Designing a minibinder against an actinomycete polyketide cyclase/dehydrase

The target is a polyketide cyclase/dehydrase from Actinomycetes.

Target sequence: MEVLLNAPNATGRIEIDAAPEAVYSLVSDPGQLAGLAEEYAGHRWVGGACEPAVGAKFRGRNRRGFRRWSTLSTITDAEPGRRFGFEVTSVAGLPVARWQYDFEPARDGCVVVESMWERRPAWFEVATSTVTGVWDREQANTANIAATLARLKRAAEASR

Starting minibinder: GFTPEQYIEKAKNPDALLEEIQEALDNGEDDDYILELLVIAGFRIEEGGEEEETDEEFDAWLDRLEALEDRF

Structure prediction before any mutation:
Amino acid sequence: MEVLLNAPNATGRIEIDAAPEAVYSLVSDPGQLAGLAEEYAGHRWVGGACEPAVGAKFRGRNRRGFRRWSTLSTITDAEPGRRFGFEVTSVAGLPVARWQYDFEPARDGCVVVESMWERRPAWFEVATSTVTGVWDREQANTANIAATLARLKRAAEASR
Amino acid sequence: GFTPEQYIEKAKNPDALLEEIQEALDNGEDDDYILELLVIAGFRIEEGGEEEETDEEFDAWLDRLEALEDRF
Repeated sequence: MEVLLNAPNATGRIEIDAAPEAVYSLVSDPGQLAGLAEEYAGHRWVGGACEPAVGAKFRGRNRRGFRRWSTLSTITDAEPGRRFGFEVTSVAGLPVARWQYDFEPARDGCVVVESMWERRPAWFEVATSTVTGVWDREQANTANIAATLARLKRAAEASR
Repeated sequence: GFTPEQYIEKAKNPDALLEEIQEALDNGEDDDYILELLVIAGFRIEEGGEEEETDEEFDAWLDRLEALEDRF
């Protein structure tokens, strides 16, 4: 478990006026999470999974402009109101990233932190950047995190 | 390996790319060559055009890719 010792490559935080468990429910559903993302990302469960649980896998559909790619996400943390985390791989099991949401109770709701760790070896980073058109991954991920968190805030507060 | 131009050309032709991967597997081609083809297939380019590919069509294509991955 490397996440506890390493700073994330991209991160963002937001205060949300909703209970941590309620916000967790929105984040831990890949279909709802895809609707919050800056780049539209559909999903499907694979391997017979139908709900978020440690070990469950879902395949993400990603798009940027004319480029499409898919990712396979394996859930590693599913702790309601505390943490939702997953490791992302690509074709042939090649490592891509880790994504993690941390939820901390606050006086008027919760604080949500979204974090990402880069897993790609350098050669794979270049190959994927060439095909996807994203050459400053940290800037893109940081912007996408901020947008996702803002949408999450609106959705969670609207459904209180 | 492939040049950037070859990456883009293959990524723009996803059905042909799957056929190329299948042939490479059938012929027992080098693992590094097949892996490079798989990487390109995983990040295909959908050309802007007259009809948008549906999520169902993309999923069907992905199922074909996954079957080839399982052979690799």

None of these binders was made or tested; all structures and binding effects are predictions.

The predicted verdict on F43T was essentially unchanged binding. F43, on the binder's strand, had rested against the target's W69, T128, V131 and T132, and the smaller threonine reached only V131. The contacts did not explain why this cost so little. The starting design remained the parent sequence.

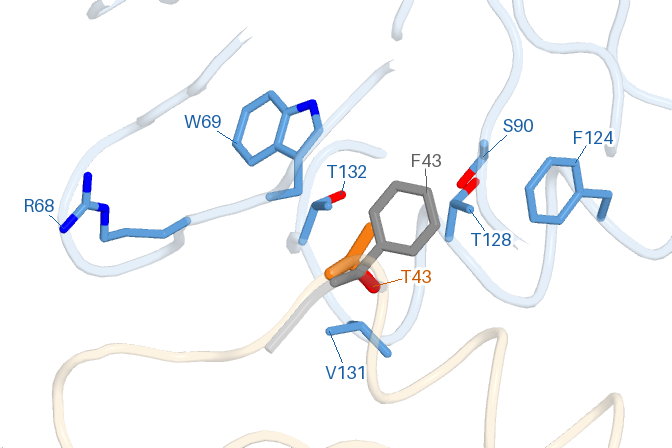
F43T near the target's W69, T128, V131 and T132, with the old side chain gray, the new one orange and target residues blue. Dashes in these pictures mark polar contacts in a single prediction; the text goes by what most predictions agree on, which may be fewer bonds.

With L38M in place, the binder was predicted to bind about as before. In its third helix, L38 had grazed the target's V91 and A92, while the flexible methionine settled against V91. This exchange of similar hydrophobic residues was not kept.

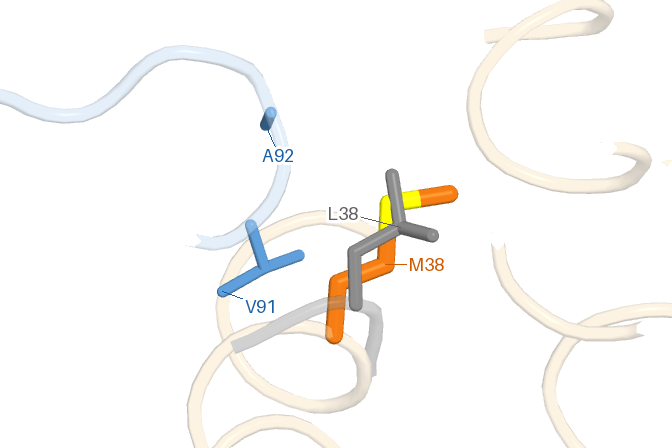
L38M beside the target's V91 and A92.

Scoring L62I suggested better binding. Leucine, in the binder's final helix, had touched the target's S70, and isoleucine also reached its R59. Branching nearer the backbone may have suited this strand surface, even though the binder's E66 lost a salt bridge to the target's R44. This variant became the parent sequence.

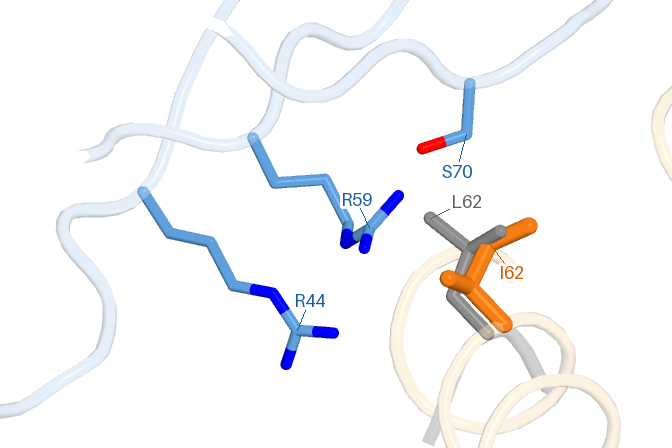
L62I with the target's R44, R59 and S70.

Looking at L38M, E46Y and E69I together, the computed verdict was neutral. M38 made no lasting contact this time. Just past the binder's strand, Y46 kept the backbone hydrogen bond to the target's F66 and traded a salt bridge with R68 for packing against both residues. In the final helix, I69 still touched the target's V91 and A92 but lacked glutamate's hydrogen bond to the A92 backbone. Gains and losses may have cancelled, and the parent sequence stayed.

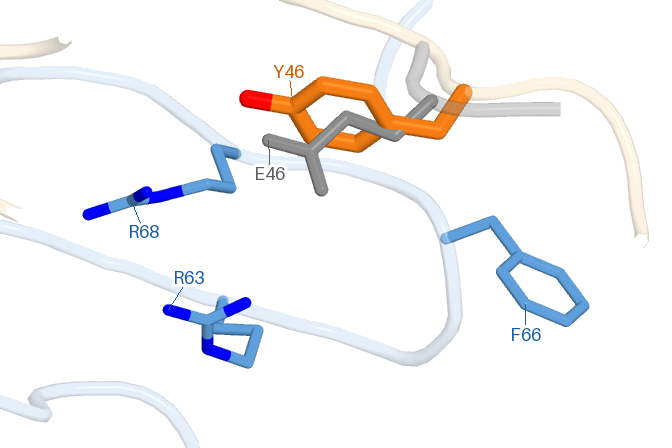
E46Y with the target's R63, F66 and R68.

Following Y7A, L35I and E69I, predicted binding was reduced. Alanine gave up the contacts that Y7, in the binder's first helix, had made with the target's A127, T130 and V131. In the third helix, I35 kept the target's W123 but lost L94, and I69 again lacked the hydrogen bond. Since E69I had appeared in a neutral variant, the lost hydrophobic packing was the likelier cause. The variant was dropped.

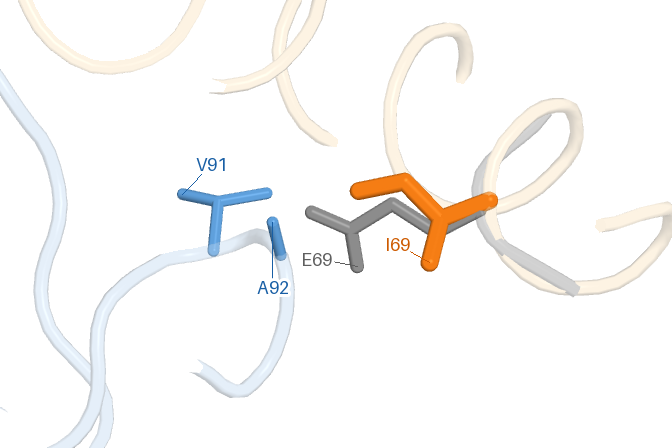
E69I beside the target's V91 and A92.

The computed verdict on E46F, E52D and E69W was reduced binding. F46 held the backbone bond to the target's F66 but, unlike glutamate or tyrosine, did not engage R68. D52, in a binder loop, lost a faint contact with the target's R63, and tryptophan touched V91 and A92 without glutamate's hydrogen bond. No single substitution could be blamed, and none was kept.

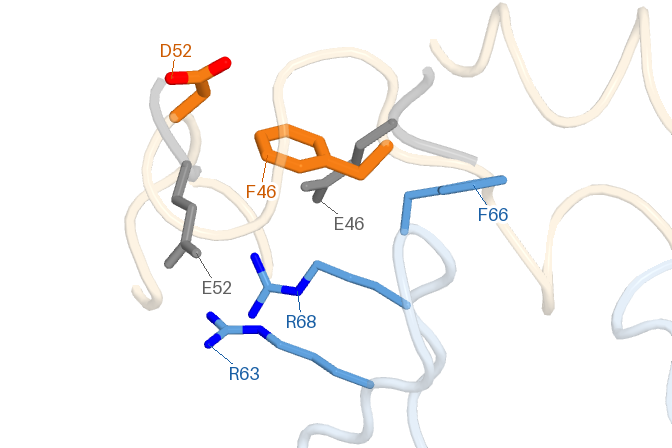
E46F and E52D with the target's R63, F66 and R68.

With G42P, E46Y and E52P in place, the binder was predicted to bind more tightly. G42, just before the binder's strand, had only brushed the target in the parent sequence. Proline formed a backbone hydrogen bond with the target's S70 and leaned on V91, perhaps by restraining a flexible loop. Y46 kept the F66 backbone bond and lay against R68 without a salt bridge, while P52 made no lasting contact. The credit could not be divided, and all three were carried forward.

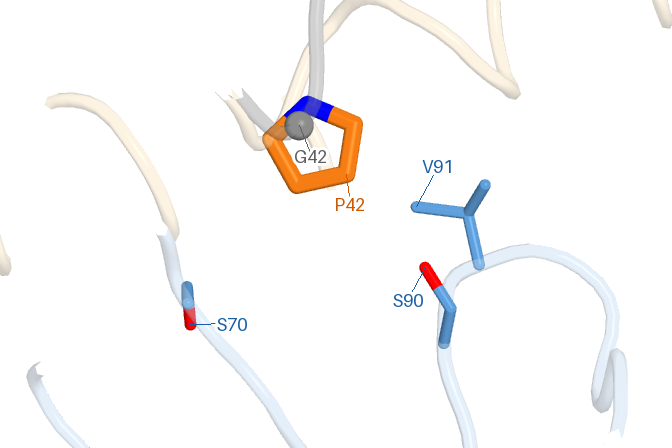
G42P with the target's S70, S90 and V91.

Scoring D15E suggested unchanged binding. Neither acid engaged the target from this spot in the binder's second helix, so the extra length presumably had nothing to reach. The parent sequence kept D15.

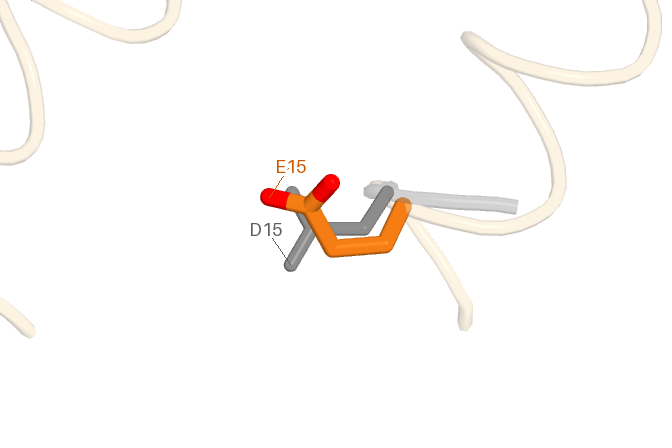
D15E, with no target residue close enough to be drawn.

Looking at D59V, the predicted verdict was strongly unfavorable. In the binder's final helix, D59 had formed a salt bridge with the target's R61 and touched its R44. Valine lost the bridge and hardly reached that R44, and the binder's E53 and D55 lost bonds to the target's R68. This arginine-rich face apparently needed the negative charge, so D59 stayed.

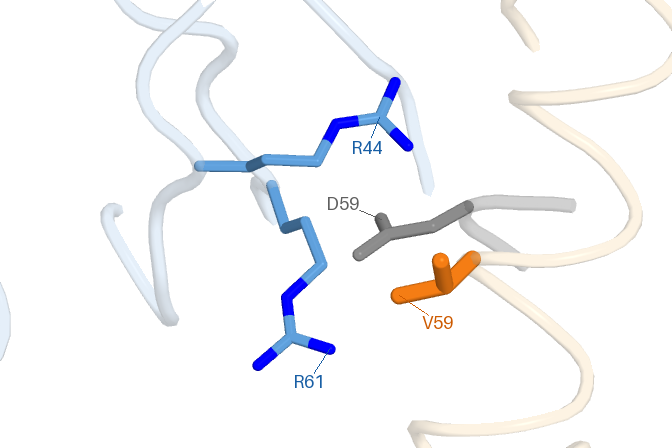
D59V with the target's R44 and R61.

Following V39L, modelled binding was reduced. Valine, in the binder's third helix, had sat against the target's W123 and F124. Leucine kept both and added L94, but its bulk may have crowded the site, making the extra contact a poor bargain. It was not retained.

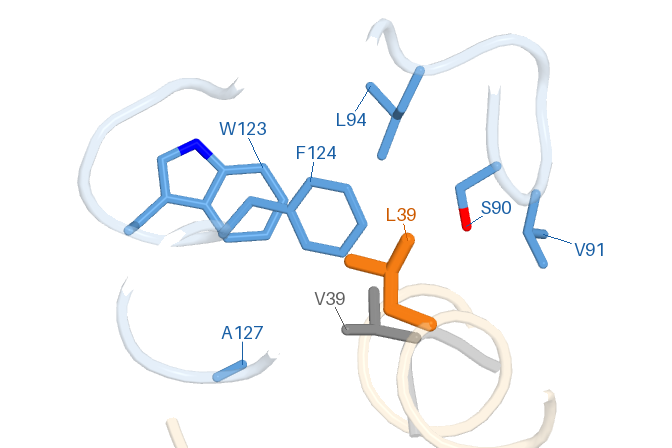
V39L among the target's V91, L94, W123 and F124.

The predicted verdict on R44I was reduced binding. Both residues made the same backbone hydrogen bond from the binder's strand to the target's R68. Elsewhere, the binder's E53 lost its bond to R68, while E51 gained a salt bridge there and I45 reached the target's F66. These mixed changes gave no clear explanation, and the arginine stayed.

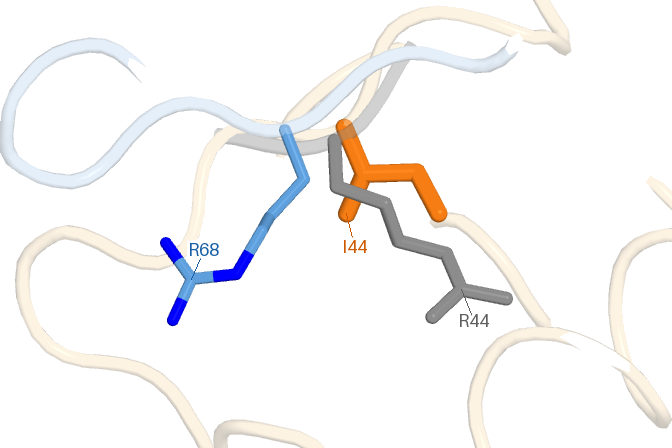
The binder's R44I beside the target's R68.

With L65M in place, the binder was expected to bind about as before. Both side chains reached from the final helix to the target's V91, which seemed to accept either hydrophobic partner. The parent sequence was unchanged.

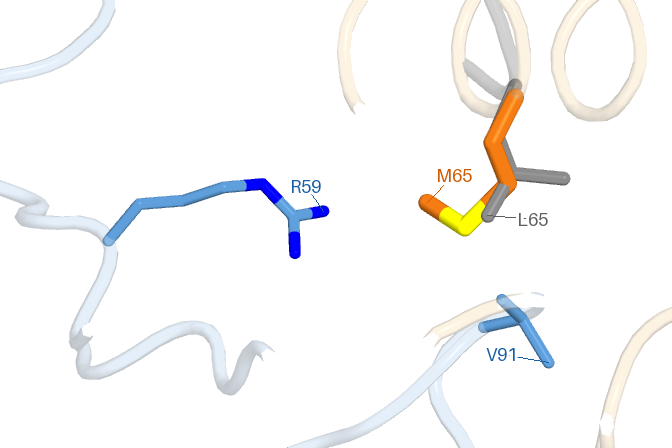
L65M with the target's R59 and V91.

Scoring P42L, I45V and E69L suggested much poorer binding. L42 touched the target's S90, V91 and F124 but lost the backbone bond to S70. On the binder's strand, the shorter V45 only skimmed the target's V131, and L69 lost the hydrogen bond to A92. Disturbed strand pairing was a plausible cause, though no substitution was isolated. All three were discarded.

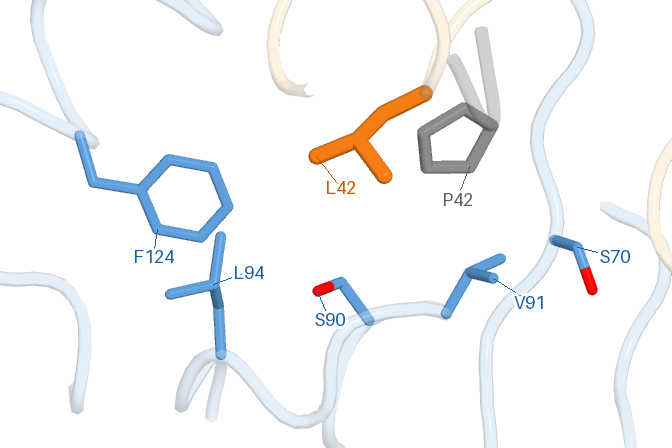
P42L with the target's S70, S90, V91 and F124.

Looking at Y7F, I8L and E69R, the computed verdict was unfavorable. In the first helix, F7 kept the target's A127 but lost T130, while L8 touched T130 as isoleucine had. R69 bonded to the backbone of the target's V91 instead of A92 and no longer packed there. It also brought positive charge toward an arginine-rich target, which may have contributed. The parent sequence stayed.

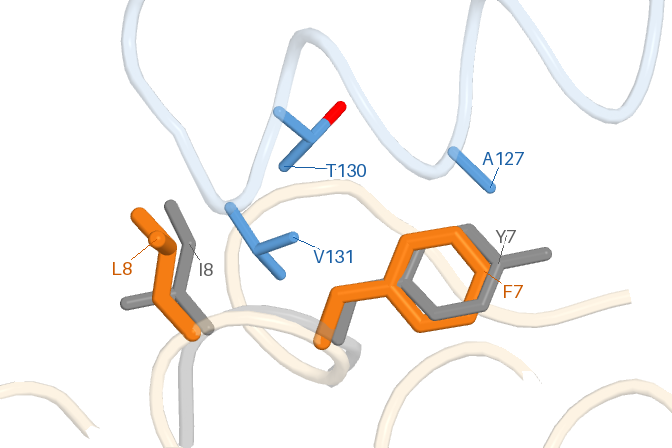
Y7F and I8L with the target's A127, T130 and V131.

Following V39A, predicted binding was enhanced. Alanine still touched the target's W123 and F124, while the binder's L35 gained contacts with L94 and W123, and its A11 with V131. Taken with V39L, this suggested that a small side chain let the binder's helices settle closer. This variant became the parent sequence.

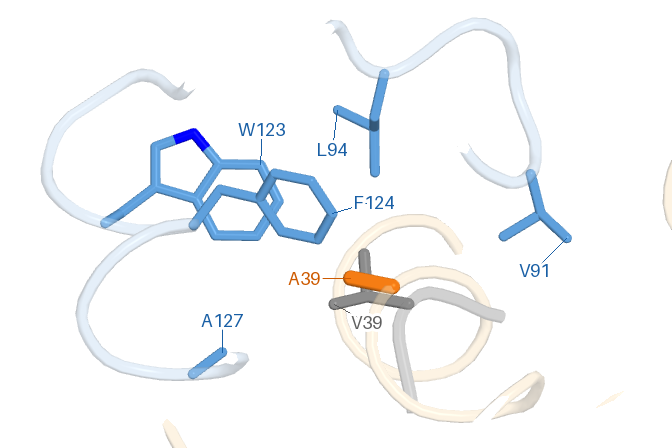
V39A among the target's L94, W123, F124 and A127.

The modelled verdict on F58Q was reduced binding. From the binder's final helix, F58 had covered the target's R61, R68, W69 and S70. Glutamine kept R61 and hydrogen-bonded to S70, but the binder's E53 and D55 lost their bonds to R68. An aromatic ring can stack against arginines, and a polar amide was apparently a poor replacement. F58 was retained.

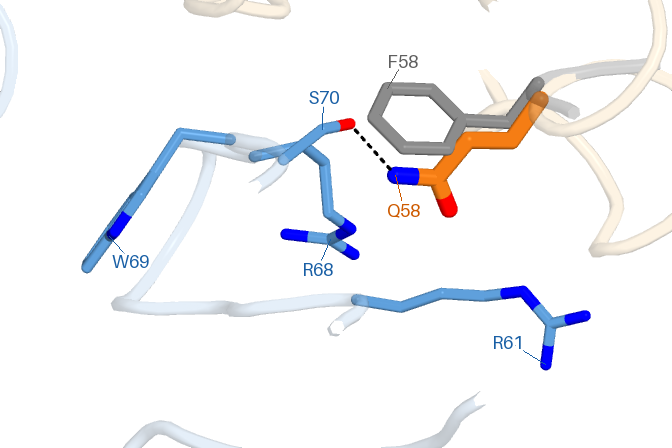
F58Q with the target's R61, R68, W69 and S70.

With D32S, R44K and E53A in place, the binder was predicted to bind more tightly. Position 32, in the third helix, stayed clear of the target. K44 and the loop residue A53 kept their backbone bonds to the target's R68, though lysine lost arginine's packing against it. The contacts did not account for the gain, and all three were kept.

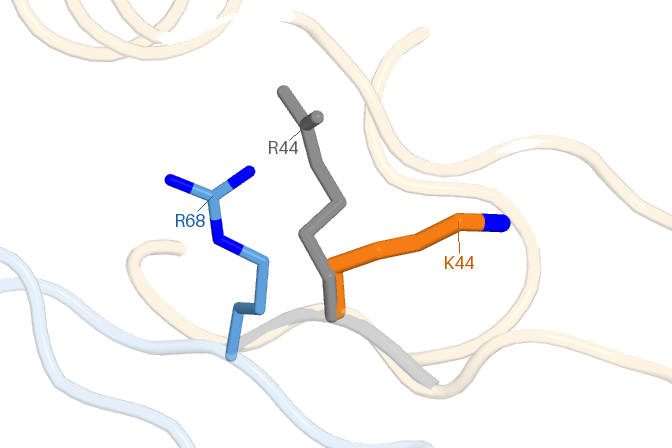
The binder's R44K beside the target's R68.

That variant was the best overall, with a confidently modelled interface and far better predicted binding than the start. It carried D32S, V39A, G42P, R44K, E46Y, E52P, E53A and L62I.

Final minibinder: GFTPEQYIEKAKNPDALLEEIQEALDNGEDDSYILELLAIAPFKIYEGGEEPATDEEFDAWIDRLEALEDRF

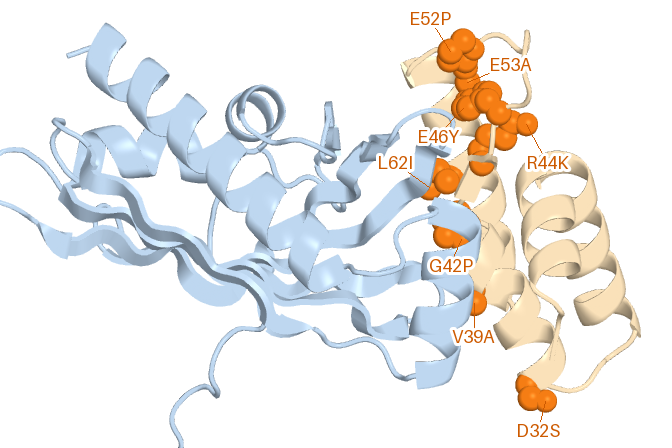
The final complex, with the target pale blue, the binder pale orange and side chains that differ from the start as orange spheres.

For this target, the predictions favor a binder whose positions 42, 44 and 46 pair through the backbone with the target's S70, R68 and F66. Proline at 42, lysine or arginine at 44 and tyrosine at 46 suited that role, though most of this evidence came from combined substitutions. Facing the target's arginines, the binder's final helix did best with an acid at 59, an aromatic ring at 58 and isoleucine at 62, supported by salt bridges from D55, D63 and E66.

Against the target's hydrophobic patch around L94, W123, F124 and V131, the predictions favor a small residue at binder position 39, with Y7 and L35 probably worth keeping. The binder's F43 made broad contact but tolerated threonine, and no variant replacing its E69 improved. The changes to avoid are added bulk at 39, isoleucine at 44, loss of the ring at 58 and, most clearly, a hydrophobic residue in place of the acid at 59.